Student: The target is an exosome protein from an unclassified Nitrosopumilus, possibly a single domain of it: MNVVLEIGTKNYLDDLLCIKKHLSHMETLVGCHASYTLSEPSSKFGWTFFKLEFKSNLQISISEKFSDTLLKYQLNDESQTFAKFMGDYFLSRGCNVKINPVN

The starting nanobody, numbered sequentially along its chain, is: QVQLQESGGGLVQPGGSLRLSCAASGRTSSTSEGGWFRQAPGKGREFVASIDWSDGSTDYTDSVKGRFTISRDNAKNTMYLQMNNLKPEDTATYYCARDDDSSGLLLFNFVDHWGQGTQVTVSS

Backbone model:
Amino acid sequence: MNVVLEIGTKNYLDDLLCIKKHLSHMETLVGCHASYTLSEPSSKFGWTFFKLEFKSNLQISISEKFSDTLLKYQLNDESQTFAKFMGDYFLSRGCNVKINPVN
Amino acid sequence: QVQLQESGGGLVQPGGSLRLSCAASGRTSSTSEGGWFRQAPGKGREFVASIDWSDGSTDYTDSVKGRFTISRDNAKNTMYLQMNNLKPEDTATYYCARDDDSSGLLLFNFVDHWGQGTQVTVSS
């Protein structure tokens, strides 16, 4: 089952580039390639939303490499934990987005 | 309790080099990770580089790749940032950061220890 995150932004073009850049770097860190997709955007009330889908190999590789960090979140839901972790990663790298799990 | 102290900042001309040091005092875990962030005037603190103690892997922001090198000396409990070919846009206060998590991914929320900062100014 692929993990899907919804990404919310008020500056789509800049944040899309930021997301792509840091996803590419994350793939390099964990040894994956071309293992995610990004949806077309949808805009409402000054926000733009799009979906980020992780193929299983990417999600698993991230979760294994960063398992110690993921444990710090102490959440009951693995999807919420992964979404929070990815959100904190993007924010720490300058991508000012809101992230929620879809599934 | 761990305290971090940066040193090595200064004023340098474009194209010059500086080496920042971050010395830790006090007891740290046997596994840790560390890195450098910087903050230019009027901007937020941005990630520069990190190094994972467990496997030695490094991460750099794109604007410094090929010019900056992060390293560490376990015996001295000290991290270094070698900055070559400095540009005016590298002007900032540089902060070292340490996280006792062994993951190798330095995140704002989990920085356990920050230094006080050292100023790097690159101007002609």
């Amino acid at each position: 089952m692929n993990v899907v995150l919804e990404i919310g932004t008020k500056n789509y073009l800049d944040d899309l580039l930021c997301i792509k850049k840091h996803l590419s770097h994350m793939e390099t860190l964990v040894g994956c390639h071309a293992s995610y997709t990004l949806s077309e955007p949808s805009s409402k009330f000054g926000w733009t939303f799009f979906k980020l889908e992780f193929k299983s190999n990417l999600q698993i590789s991230i979760s294994e490499k960063f398992s110690d960090t993921l444990l710090k979140y102490q959440l009951n839901d693995e999807s919420q934990t992964f979404a929070k972790f990815m959100g904190d990663y993007f924010l720490s790298r300058g991508c000012n987005v809101k992230i929620n799990p879809v599934n | 309790q761990v305290q971090l102290q940066e040193s090595g900042g200064g004023l340098v001309q474009p194209g010059g080099s500086l080496r920042l040091s971050c010395a830790a005092s006090g007891r740290t875990s046997s596994t840790s990770e560390g890195g450098w962030f910087r903050q230019a005037p009027g901007k937020g603190r941005e990630f520069v580089a990190s190094i994972d103690w467990s496997d030695g892997s490094t991460d750099y922001t794109d604007s410094v790749k090929g010019r900056f090198t992060i390293s560490r000396d376990n015996a001295k409990n000290t991290m270094y940032l070698q900055m070559n070919n400095l540009k005016p846009e590298d002007t900032a206060t540089y902060y070292c950061a340490r996280d006792d998590d062994s993951s190798g991914l330095l995140l704002f929320n989990f920085v356990d220890h920050w230094g006080q900062g050292t100023q790097v100014t690159v101007s002609s």

Tutor: All structures here are computed, and every verdict on binding is a prediction drawn from them, not a measurement.

Student: The first mutant is D101->S, in the binder's CDR3, where the aspartate rests against target K72. How does it fare?

Tutor: It is a better predicted binder than the starting design and becomes the current lead. S101 hydrogen-bonds to target K72 and lies against D68. A neutral hydroxyl probably suits a spot between opposite charges, accepting a bond from the lysine without repelling the aspartate.

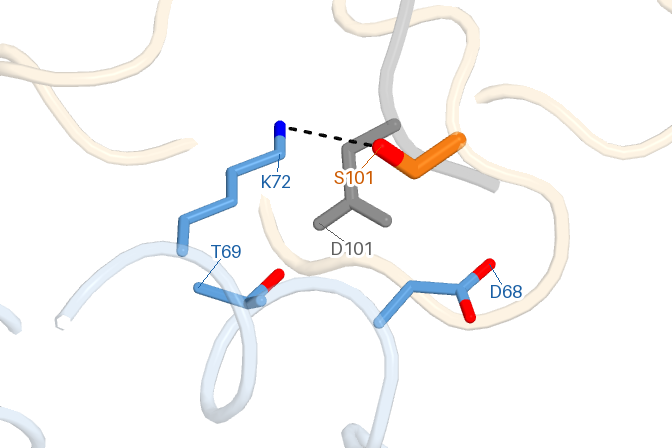
Binder D101->S beside target D68, T69 and K72, with the old side chain gray, the new one orange and target residues blue. In every panel, a dashed line is a polar contact in that particular model; a bond that most other predictions lack is treated as absent in the text.

Student: What about S57->D in CDR2? The serine only grazes target L29.

Tutor: That ranks worse than the current lead. The binder shifts, leaving D57 in marginal contact with target K21 and H25. Binder F47, T58 and D59 find new contacts, but D59 loses its hold on target H25 and R93, and binder F110 leaves target T69. The added charge may favor a less well-fitting position.

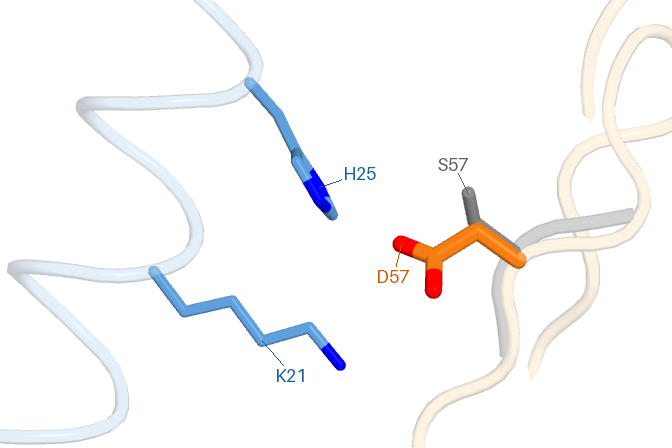
Binder S57->D near target K21 and H25, with the old binder superimposed on the new pose.

Student: In CDR3, L106 hydrogen-bonds to target R93 through its backbone. What does L106->G do?

Tutor: It is predicted to be strongly deleterious, and no reliable binding arrangement emerges. Glycine has the backbone atoms for that bond, so the contact alone doesn't explain this. Its flexibility may loosen a loop shape that leucine supports.

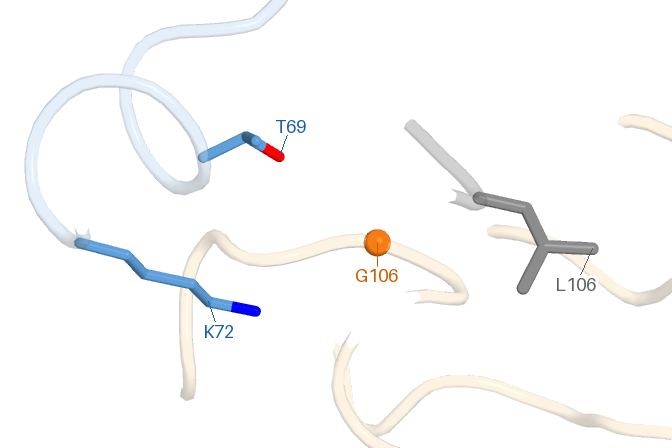
Binder L106->G overlaid on the earlier pose, with target T69 and K72.

Student: Take D99->L with S103->G, both in CDR3. D99 forms a salt bridge with target K72, and S103 hydrogen-bonds to target S67 and D68.

Tutor: The pair comes out far behind in the prediction, with no trustworthy placement on the target. Leucine cannot form the salt bridge, and glycine lacks serine's hydroxyl. Either loss could matter, and this mutant cannot separate them.

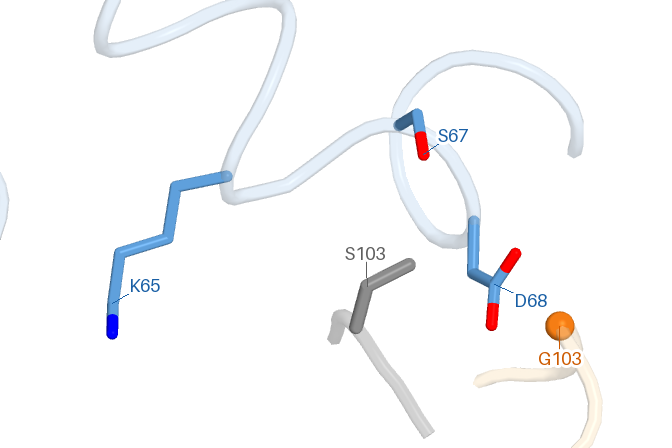
Binder S103->G overlaid on the earlier pose, with target K65, S67 and D68.

Student: And D59->Y with F108->Q? In CDR2, D59 touches target H25 and pairs with R93. In CDR3, the F108 backbone bonds to target S92.

Tutor: This is a much poorer predicted binder, and its position is uncertain. Tyrosine puts a bulky neutral ring where an acid faced a basic patch, while glutamine makes a hydrophobic loop position polar. Both are plausible causes.

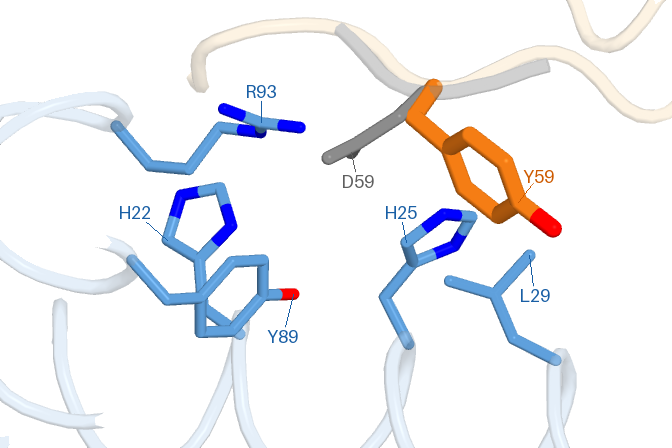
Binder D59->Y overlaid on the earlier pose, with target H22, H25, L29, Y89 and R93.

Student: L107 in CDR3 nestles against target F85, D88 and Y89. What happens with L107->F?

Tutor: It ranks far worse, and the prediction cannot settle on a complex. Phenylalanine is hydrophobic too, so shape is the likely problem: a broad, rigid ring may not fit where leucine tucks against the target's helix.

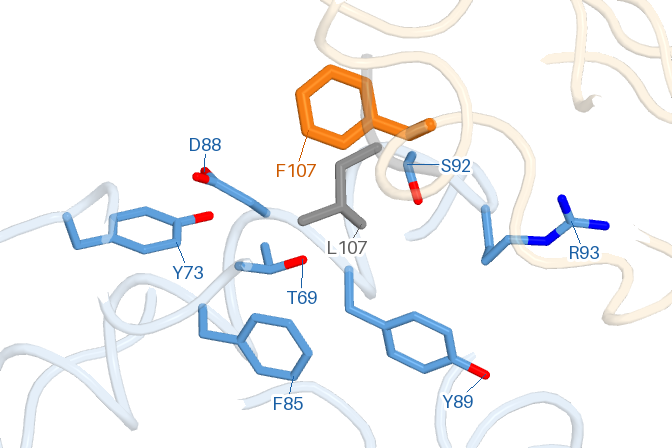
Binder L107->F among target T69, Y73, F85, D88, Y89, S92 and R93.

Student: How about S57->A in CDR2 with G104->Y in CDR3? S57 brushes target L29, and G104 lightly touches target F66, D68 and T69.

Tutor: Together they are predicted to be highly deleterious, leaving no dependable pose. Tyrosine could crowd the target or prevent a turn that needs glycine, although a contribution from A57 cannot be excluded.

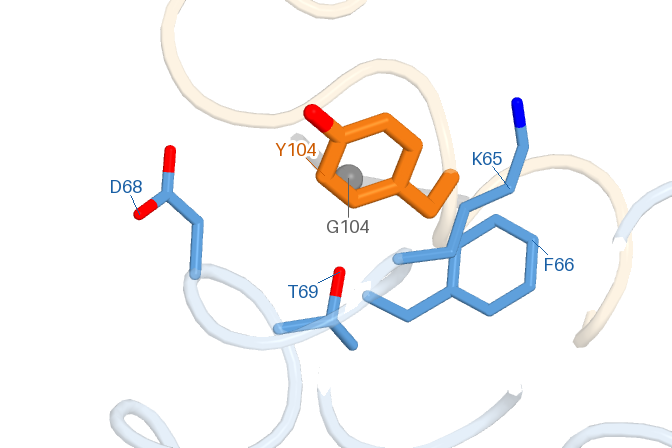
Binder G104->Y overlaid on the earlier pose, with target K65, F66, D68 and T69.

Student: Next is S101->R with F110->I, both in CDR3. S101 contacts target D68 and K72, and F110 lies across target T69, K72 and Y73.

Tutor: That mutant comes out behind the current lead in the prediction. R101 touches target T69 and K72, bringing two positive charges close together, and I110 keeps only Y73. Repulsion and reduced packing may each contribute.

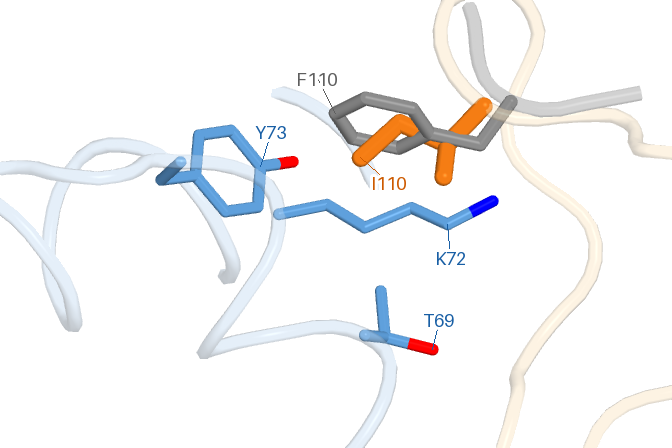
Binder F110->I beside target T69, K72 and Y73.

Student: Suppose S57->A is paired with S103->L. The first serine skims target L29, and the second bonds to target S67 and D68.

Tutor: The result is a far poorer predicted binder, with no convincing docking. Leucine adds bulk and removes a hydroxyl at a polar site. Both mutants that replace S103 fare badly, which suggests the serine matters, but each carries another mutation.

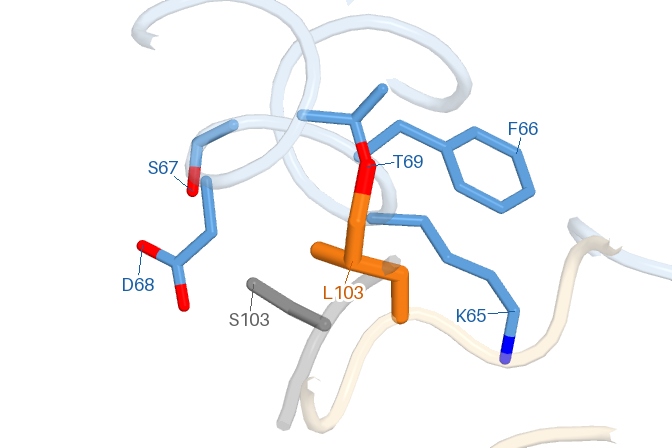
Binder S103->L beside target K65, F66, S67, D68 and T69.

Student: What of L106->I with N109->T in CDR3? The L106 backbone bonds to target R93, while N109 has only a faint contact with target D88.

Tutor: They rank much worse, and the binder has no well-defined position. The old contacts offer little explanation. Both new residues branch close to the backbone, which might strain the loop, but neither is tried alone.

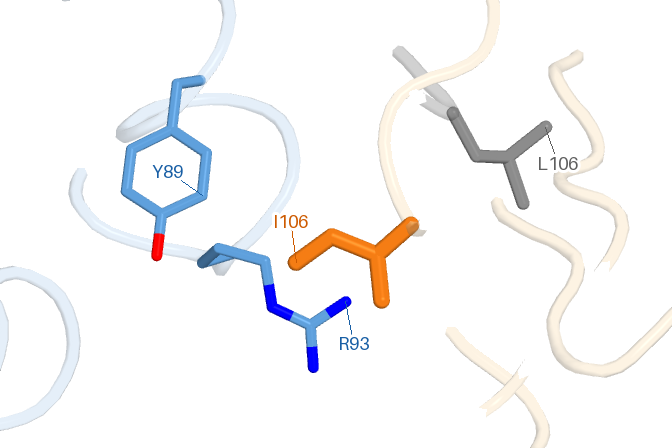
Binder L106->I beside target Y89 and R93.

Student: Then F108->L by itself, where the phenylalanine's backbone hydrogen-bonds to target S92?

Tutor: It comes out far ahead in the prediction and becomes the current lead, keeping S101. L108 retains the backbone bond and also fits against S92. Binder D52 now reaches target L29 and binder L107 reaches target T69, though binder D59 loses its salt bridge to target R93. A smaller side chain that remains hydrophobic may let the loop seat more closely.

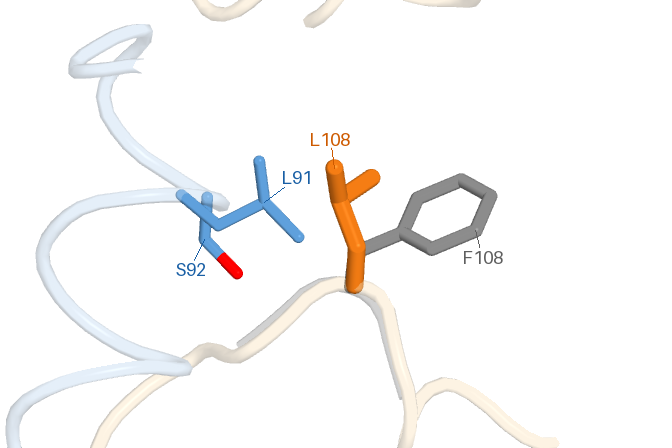
Binder F108->L beside target L91 and S92.

Student: Consider L105->F with L106->D in CDR3. L105 sits against target F66, F85 and Y89, and its backbone bonds to T69. The L106 backbone bonds to target R93.

Tutor: This combination is predicted to be severely deleterious, with no credible complex. A ring at 105 may overfill the aromatic site, or a charge at 106 may unsettle the loop. Having target R93 nearby is apparently not enough to make this aspartate-bearing mutant work.

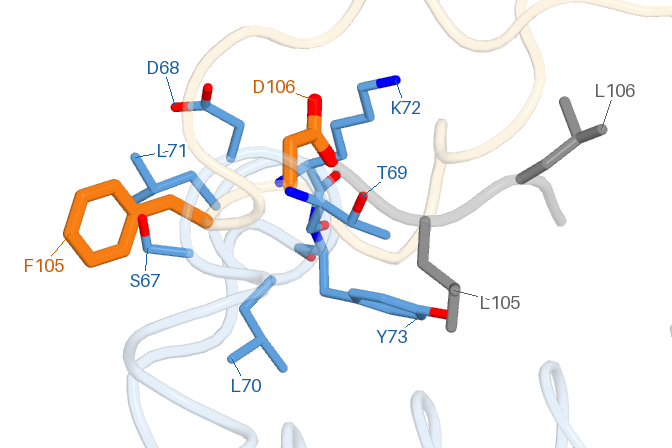
Binder L105->F and L106->D overlaid on the earlier pose, with target S67 through Y73.

Student: How does D55->K with L105->I do? In the current lead, CDR2's D55 has no consistent target contact, and L105 touches target F66, F85 and Y89 and bonds to T69.

Tutor: It ranks better, so both mutations join S101 and L108 in the current lead. I105 keeps the same contacts, K55 just reaches target L29, and the binder's framework K65 comes near the like-charged target K21. These contacts don't explain the gain. Isoleucine may fit the aromatic site more snugly, but neither mutation can be credited alone.

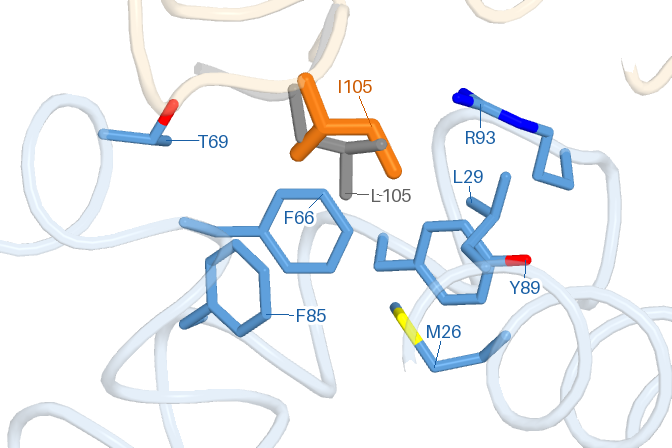
Binder L105->I among target M26, L29, F66, T69, F85, Y89 and R93.

Student: F110 now rests on target K72 and Y73. What is the effect of F110->V?

Tutor: It gives a poorer predicted binder. V110 still touches target K72 and adds a backbone bond to it, but loses Y73. Binder I105 gains packing against target T69, while the contacts of binder F47 with target H22 and binder D59 with target K21 disappear. As with isoleucine earlier, a smaller side chain probably covers this surface less well than the ring.

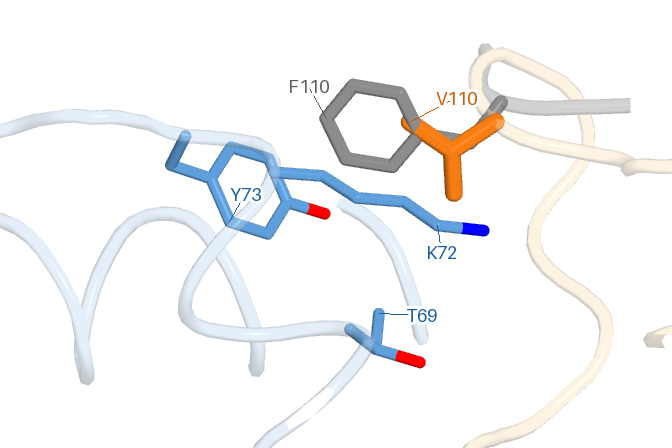
Binder F110->V beside target T69, K72 and Y73.

Student: And N109->G? In the current lead, the asparagine lies against target D88 and hydrogen-bonds to it.

Tutor: That falls far behind in the prediction. G109 makes no lasting target contact, and binder F47 loses target H22. The amide likely anchors this part of CDR3, and glycine may also make the loop too mobile.

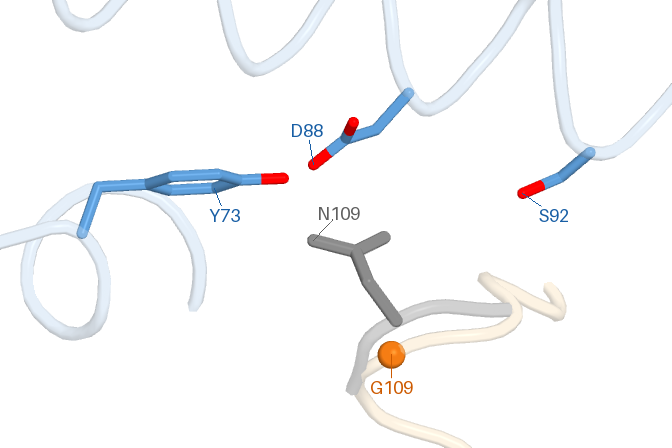
Binder N109->G near target Y73, D88 and S92.

Student: What about L107->Y, with the leucine now touching target T69, F85, D88 and Y89?

Tutor: It ranks far worse than the current lead and cannot be placed with confidence. Phenylalanine behaves the same way here, so the ring's bulk is a likelier cause than tyrosine's hydroxyl.

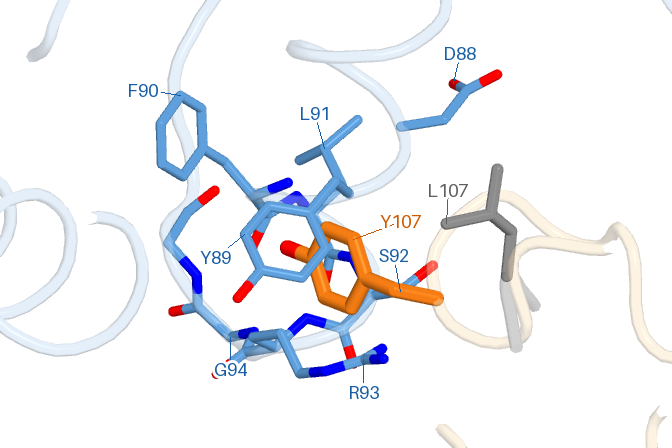
Binder L107->Y overlaid on the earlier pose, with target D88 through C95.

Student: Which design is best overall?

Tutor: The one carrying D55->K, D101->S, L105->I and F108->L. It is a far better predicted binder than the start, with a confidently modelled interface.

Its sequence is: QVQLQESGGGLVQPGGSLRLSCAASGRTSSTSEGGWFRQAPGKGREFVASIDWSKGSTDYTDSVKGRFTISRDNAKNTMYLQMNNLKPEDTATYYCARDDSSSGILLLNFVDHWGQGTQVTVSS

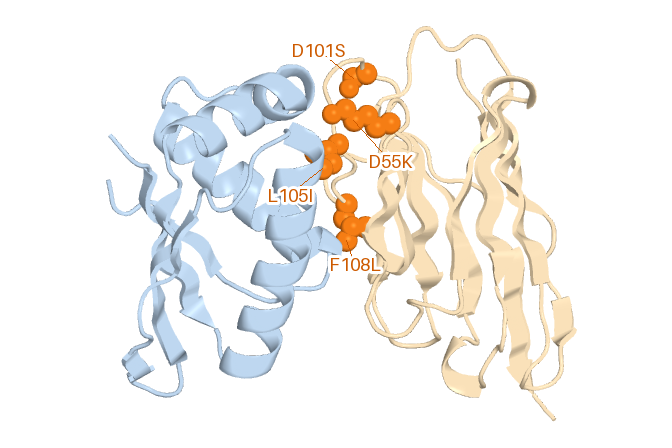
The final complex, with the target pale blue, the binder pale orange and side chains that differ from the start as orange spheres.

Student: So what does this target want from a binder?

Tutor: The predictions favor a CDR3 that lays medium-sized aliphatic side chains against its helices. Binder I105 and L107 cover the aromatic patch of target F66, F85 and Y89, and L108 fits against target S92. The backbones of binder 105, 106 and 108 bond to target T69, R93 and S92, respectively, and leucine remains the preferred residue at 106. An aromatic ring is favored at binder 110, over target K72 and Y73.

Around that core, small polar groups do well: binder serines 101 to 103 along target D68, and binder N109 at target D88. In the final model, binder E33 pairs with target R93, and binder D59 and D62 with target K21, while framework F47 rests on target H22 and R93.

The predictions most clearly disfavor rings at binder 107 and glycine at 106 or 109, and more moderately valine at 110 or aspartate at 57. Replacing S103, enlarging G104 or putting arginine at 101 also looks unfavorable, though that evidence comes only from paired mutations.